Student: How does a binder grip a surface where acidic side chains crowd around a few greasy ones?

Tutor: It has to cover the nonpolar patches without leaving buried charges unpartnered. That is the problem on this RidA family protein from Actinomycetes, where the site spans acidic loops, a helix and a bit of strand. Every structure and binding effect here is inferred by computation, not observed.

Student: The target sequence is MSSAVTLIRSSSLSDVAEYAYAASAAVGSRLIFLAGACPLNEDGTTAAVGDYAGQAAKAVENMRIALADAGASINDVISTRVLVASSKQKDLGTAWEVVRAAFGDHDVPSTLMGVTVLGYHDQLVEIEAVAAVLDS

The starting binder, a nanobody, is QVQLVESGGGLVQAEGSLRLSCLVSGDIRVLLSMGWYRQAPGKQREFVARIRSGGSTEYADSVRGRFTISKDNSKKTLYLQMGSLQPEDTAVYYCRLYYFGDYWGQGTQVTVSS

Modelled complex:
């Protein structure tokens, strides 16, 4: 299935970034705004308590399910925000490694930030995503 | 902490081959995007090759067709296979890990004699 998303890279900005600096959606695409993906089990409890990498993996898994329910896949994602409950850059990096690996070569524009607390009990990671699809 | 250590450099005759290695050690779970750069005396550091998290590759025009970048996630090692080497390839070669800390190796000397 062809992607509605085009990653826009820069030859002028630093190449240290593991993401494209921008992305555009094709004319006529349908935008999909996902709720923040949380590392929740089916019973509403938080998976992988105390484990940034494990919670990032569970949040990615839940994000993939939400995308599929909306008729999309991870390659249709046009931007993300990765929220991590921590003041330590090491914890942000741990979560980022998991999320970035899941996206592979689809290095969408992204924000990574530490936050004081996330909404669910024991929650350490949340992933916001927007996707774009071409209905054909 | 993350460290990158290059090896495999040396002296080689023109048209020869070398394989560079970059061992990544420290607190990192997965090799994501990595690359090779080089710097000849008196010149700016220049891009050579990149391999992205999903395995896709990019090469500078000057090395396309002669060099091959690869990685082995199980060994946490980045490679550069250099073939058809020319005197113009003489440089210190650096590996780079594209990560928030932006990590570089110390470099390994490659010298191509005519």

Both are numbered sequentially, without an antibody scheme. The binder's Ser53, in CDR2, rests against target Gly104. Does Ser53→Asp improve or worsen binding?

Tutor: It is predicted to worsen it, and no reliable pose emerges. The target's nearby Asp105 may repel the added negative charge.

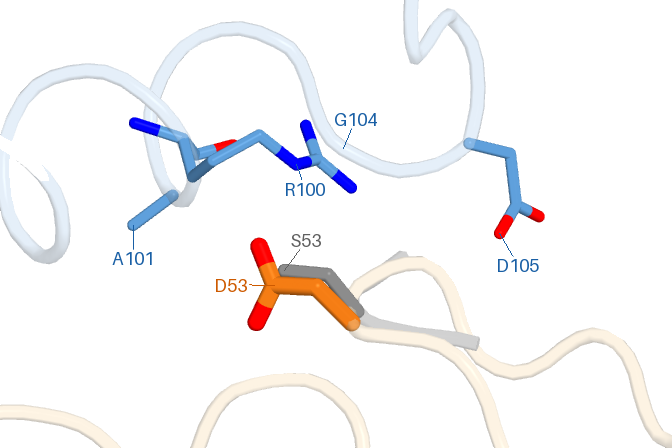
Ser53→Asp, old side chain gray and new one orange, with target Arg100, Ala101, Gly104 and Asp105 in blue. These views use one predicted model apiece and draw its polar contacts as dashes; only those that persist from model to model count as bonds in the text.

Student: Does Ser53→Ile, at that same contact, loosen the hold?

Tutor: No, the predicted hold is about the same. Isoleucine adds target Arg100 and Ala101 to the Gly104 contact, but binder Leu32 loses Arg100, perhaps cancelling the gain. Serine stays.

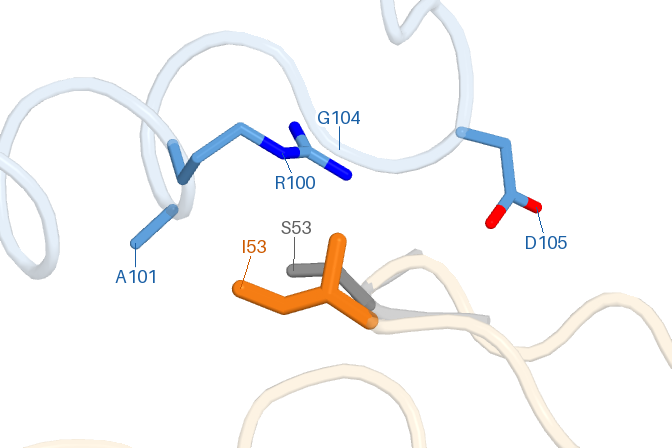
Ser53→Ile beside target Arg100, Ala101, Gly104 and Asp105.

Student: Leu32, in CDR1, lies against target Glu18, Glu97, Arg100 and Ala101. Is Leu32→Phe predicted to bind less well?

Tutor: Yes, it is predicted to bind more weakly, with no dependable pose. A rigid ring may not fit among those neighbors.

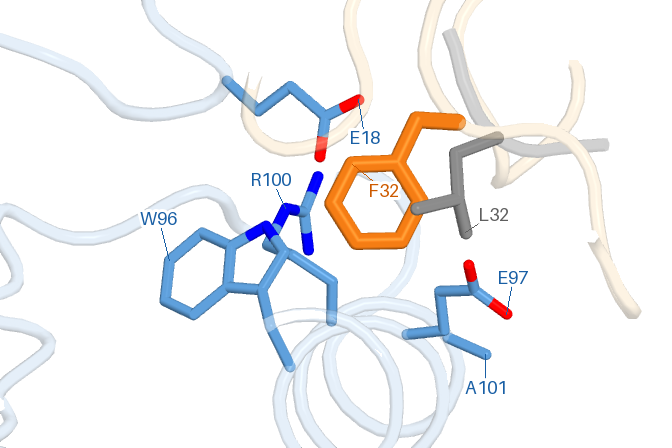
Leu32→Phe, laid onto the earlier pose, with target Glu18, Trp96, Glu97, Arg100 and Ala101.

Student: Next door, Ser33 only grazes target Glu18. How should Ser33→Trp rank against the starting design?

Tutor: Above it in predicted binding, so it becomes the current lead. Tryptophan covers target Asp15, Val16 and Glu18 and hydrogen-bonds to Asp15, including its backbone. Binder Arg52 gains a bond to that backbone too, and Ser53 bonds to Glu18, though binder Leu32, Tyr37 and Gly54 lose contacts. The large ring probably fills unused space along this loop.

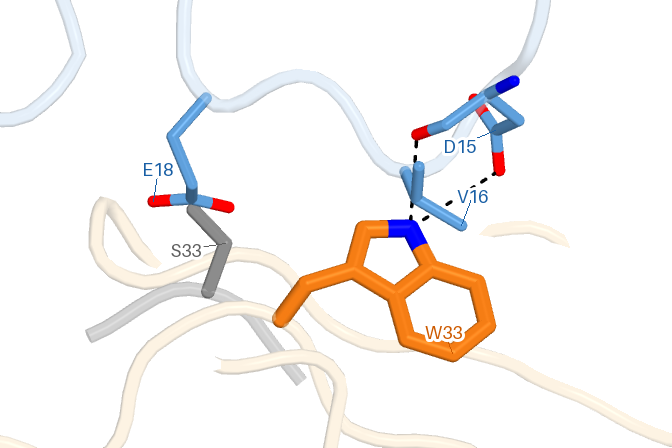
Ser33→Trp with target Asp15, Val16 and Glu18.

Student: Ser53 now hydrogen-bonds to target Glu18 and Arg100, while Gly55 just brushes target Asp105. Would you keep or drop Ser53→Ala/Gly55→Arg?

Tutor: Keep it; predicted binding improves, making this the current lead. Alanine retains the backbone bond to Glu18 and leans on Arg100, while arginine still hardly meets Asp105. Binder Val30 gains target Ala101, and Trp33 and Arg52 gain contacts with Glu18. Closer seating or added positive charge could help, but neither change can be credited alone.

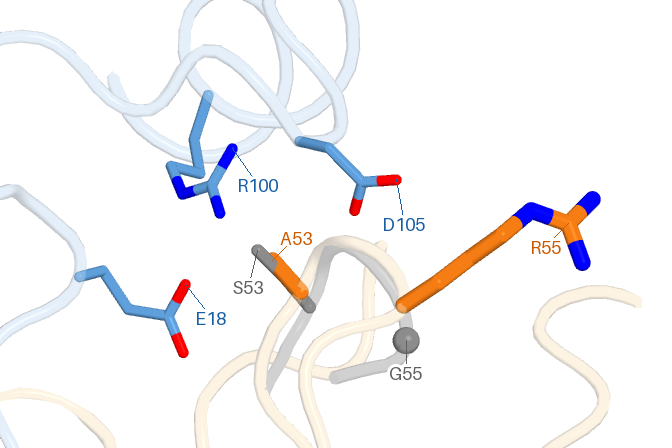
Ser53→Ala/Gly55→Arg with target Glu18, Arg100 and Asp105.

Student: Tyr98, in CDR3, sits on target Val16. Would Tyr98→Phe bind less well than the current lead?

Tutor: No, about as well, by prediction. The ring still covers Val16, and binder Trp33 adds packing against target Asp15. The hydroxyl seems dispensable, but the lead keeps tyrosine.

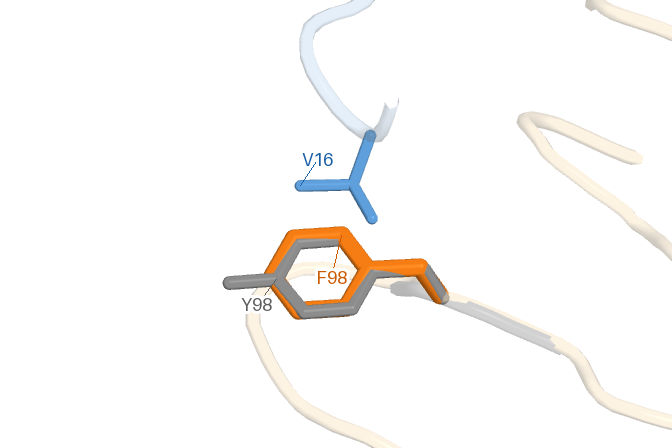
Tyr98→Phe against target Val16.

Student: At the same Val16 contact, does Tyr98→Ala help or hurt?

Tutor: It hurts predicted binding badly, and the mutant finds no convincing pose. Since phenylalanine serves and alanine does not, covering Val16 with the ring is probably what matters.

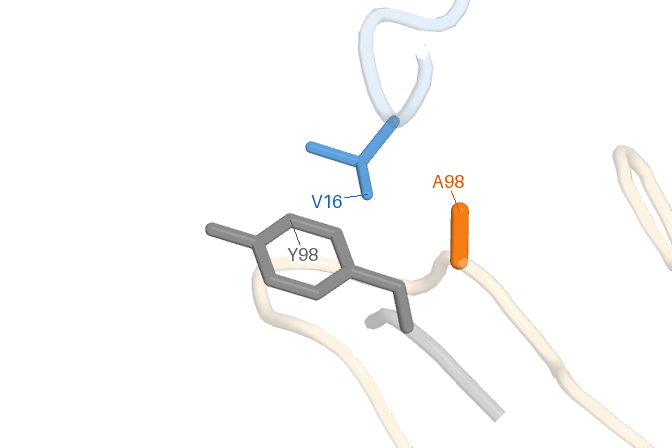
Tyr98→Ala against target Val16.

Student: The binder's Ala53 touches target Arg100 and bonds through its backbone to Glu18. Does Ala53→Val reduce the hold?

Tutor: Yes, the modelled hold is greatly reduced. Valine keeps both contacts and adds target Ala101, but binder Val30 loses Ala101, and Trp33 loses hydrogen bonds to Asp15 and Glu18. Isoleucine was tolerated before Trp33 and Arg55 arrived, so a branched side chain may be a problem only in this newer arrangement.

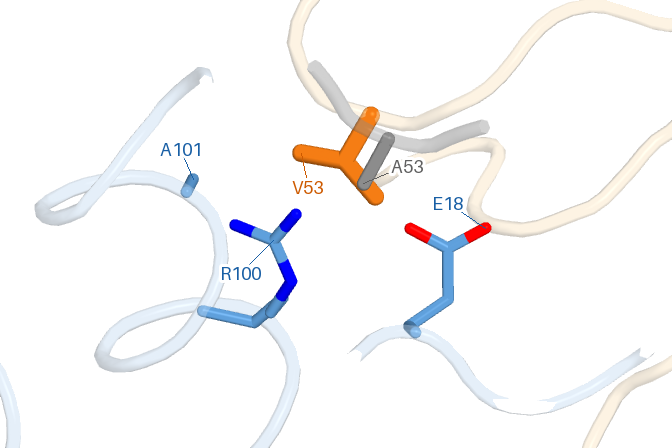
Ala53→Val with target Glu18, Arg100 and Ala101.

Student: Arg29, in CDR1, makes a backbone hydrogen bond to target Glu97, and Tyr98 covers Val16. What would one anticipate from Arg29→His/Tyr98→Thr?

Tutor: Much weaker predicted binding, without a trustworthy pose. Losing the ring at 98 could suffice, as the alanine mutant suggests, but histidine's share is unknown.

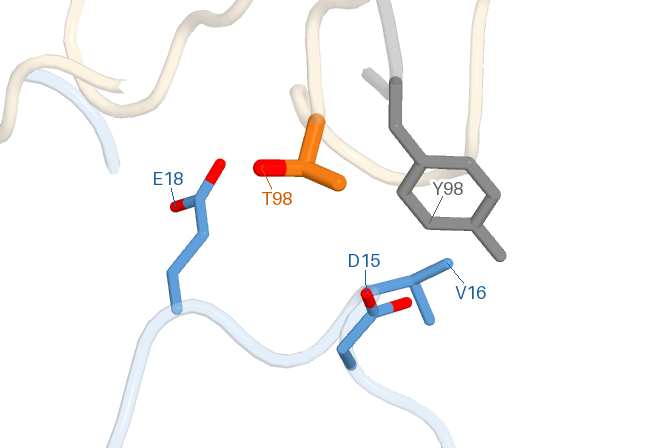
The Tyr98→Thr change with target Asp15, Val16 and Glu18.

Student: Leu32 now nestles against target Glu18, Trp96 and Arg100, while the binder's Arg96, in CDR3, scarcely reaches Val16. Where does Leu32→Ile/Arg96→Gln rank?

Tutor: Far below the current lead in the predictions, again with no settled pose. Position 32 may need leucine's particular shape, which would fit the phenylalanine result. Losing a positive charge near an acidic loop could also contribute, and this mutant cannot separate the two.

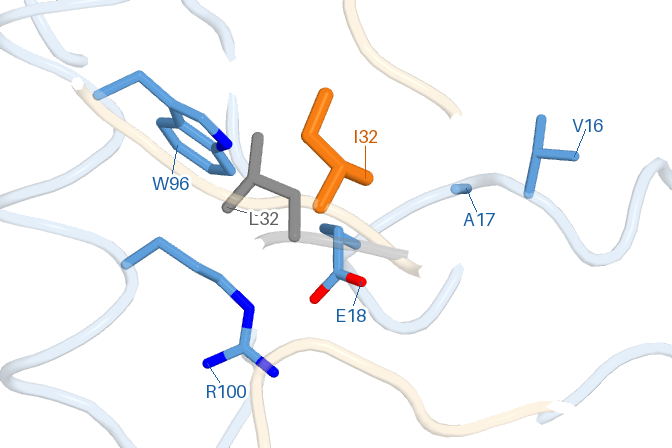
The Leu32→Ile change, laid onto the earlier pose, with target Val16, Ala17, Glu18, Trp96 and Arg100.

Student: Asp27, in CDR1, forms a salt bridge with target Lys90. Keep Asp27→Ser or drop it?

Tutor: Either way; predicted binding hardly shifts, and the lead retains aspartate. Serine only skims Lys90. The bridge is probably worth little, as is common for ion pairs exposed to water.

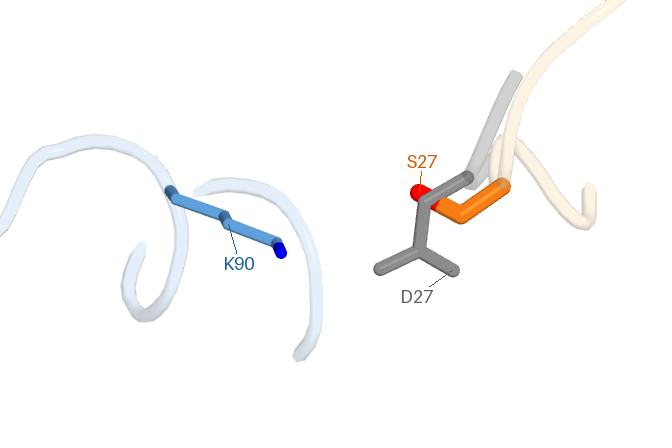
Asp27→Ser beside target Lys90.

Student: Arg50, in CDR2, forms a salt bridge with target Asp15. Would Arg50→Leu bind less well?

Tutor: Yes, far less well in the model. Leucine touches Asp15 but cannot balance its charge. Binder Trp33 loses a hydrogen bond to that aspartate, Arg52 loses its salt bridge to it, and the binder's negative Glu58 ends up nearby. Arg50 appears to support a whole network.

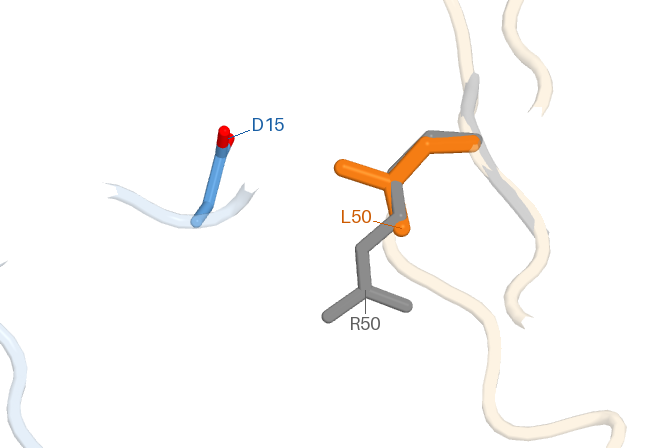
Arg50→Leu beside target Asp15.

Student: In CDR3, Tyr99 lies against target Glu97 and hydrogen-bonds to it, while Phe100 rests on target Gly93, Trp96 and Leu112. Does Tyr99→Phe/Phe100→Val improve or worsen binding?

Tutor: It is predicted to worsen it sharply, leaving no credible pose. One change removes a hydrogen-bonding hydroxyl and the other shrinks the cover over a nonpolar patch. Either could be responsible.

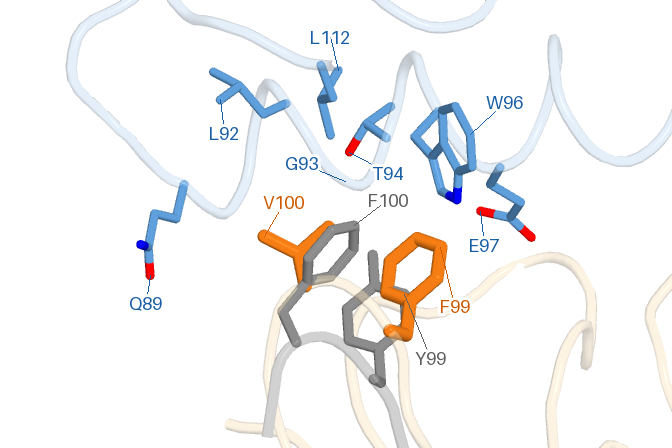
Tyr99→Phe/Phe100→Val with target Gly93, Trp96, Glu97, Leu112 and their neighbors.

Student: Tyr98 covers Val16, and Phe100 covers that nonpolar patch. Does Tyr98→Phe/Phe100→Pro weaken the hold?

Tutor: Yes, the computed hold is much weaker, and the pose is unresolved. Tyr98→Phe alone looks neutral, so proline is the likely cause. It removes the aromatic ring and may also distort the CDR3 backbone.

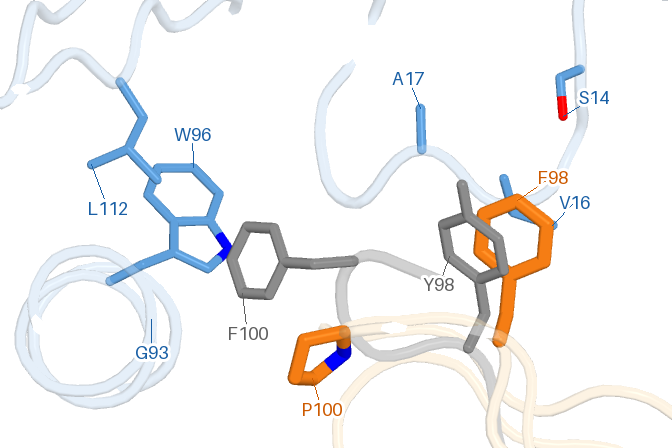
Tyr98→Phe/Phe100→Pro, laid onto the earlier pose, with target Val16, Gly93, Trp96, Leu112 and their neighbors.

Student: Tyr99 has its packing and hydrogen bond with target Glu97. Is Tyr99→Arg expected to bind less well than the current lead?

Tutor: Yes, its predicted binding is far weaker. Arginine forms salt bridges with target Glu18 and Glu97, but the pose shifts. Binder Trp33 loses its hydrogen bonds to Asp15, and Val30 leaves Ala101. The new ion pairs apparently cannot repay that disruption.

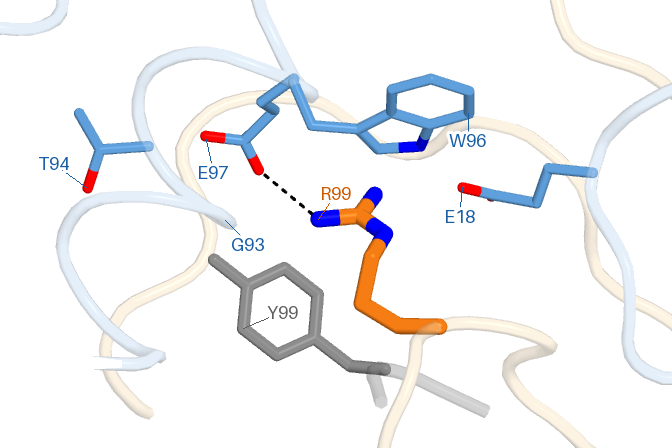
Tyr99→Arg with target Glu18, Gly93, Thr94, Trp96 and Glu97.

Student: Glu58, in CDR2, has no consistent contact with the target. How should Glu58→Lys rank?

Tutor: Above the current lead in predicted binding, so it is carried forward. Lysine makes only glancing contact with target Asp15, so direct contacts do not explain the gain. Replacing a negative charge with a positive one near that aspartate plausibly helps at a distance.

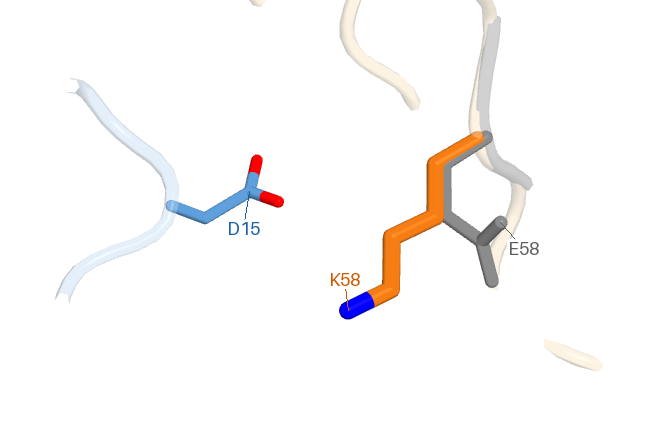
Glu58→Lys near target Asp15.

Student: Which design is best overall?

Tutor: The one carrying Ser33→Trp/Ser53→Ala/Gly55→Arg/Glu58→Lys. It is predicted to bind far better than the start, although its modelled interface is only moderately certain.

Its sequence is QVQLVESGGGLVQAEGSLRLSCLVSGDIRVLLWMGWYRQAPGKQREFVARIRAGRSTKYADSVRGRFTISKDNSKKTLYLQMGSLQPEDTAVYYCRLYYFGDYWGQGTQVTVSS

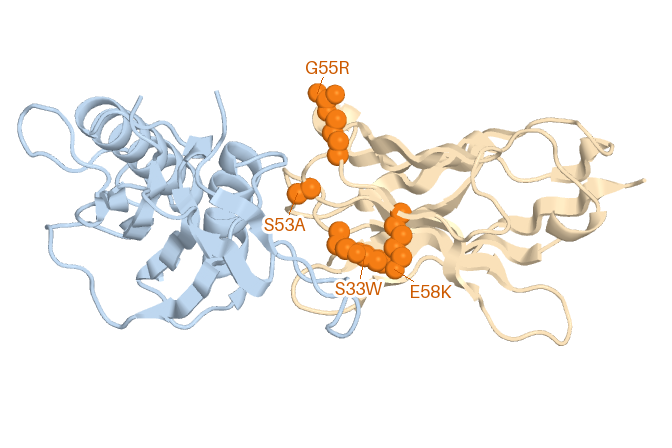
The final complex, target pale blue and binder pale orange, with side chains that differ from the start as orange spheres.

Student: So what does this target want from a binder?

Tutor: At the target's Asp15–Glu18 loop, the predictions favor a large hydrogen-bonding ring at binder position 33, an aromatic ring at 98 over Val16, and Arg50 pairing with Asp15 alongside Arg52. Nearby, they prefer lysine to glutamate at 58. Along the target's helix, they favor keeping binder Leu32, Tyr99 against Glu97, and Phe100 over Trp96 and Leu112, though the evidence for Phe100 comes from paired changes.

They disfavor aspartate at 53, valine there in the improved design, phenylalanine at 32, and trading away the rings at 98 to 100. Positive charge seems useful around Asp15, but even extra salt bridges are predicted to be a poor bargain when they pull Trp33 out of its hydrogen bonds.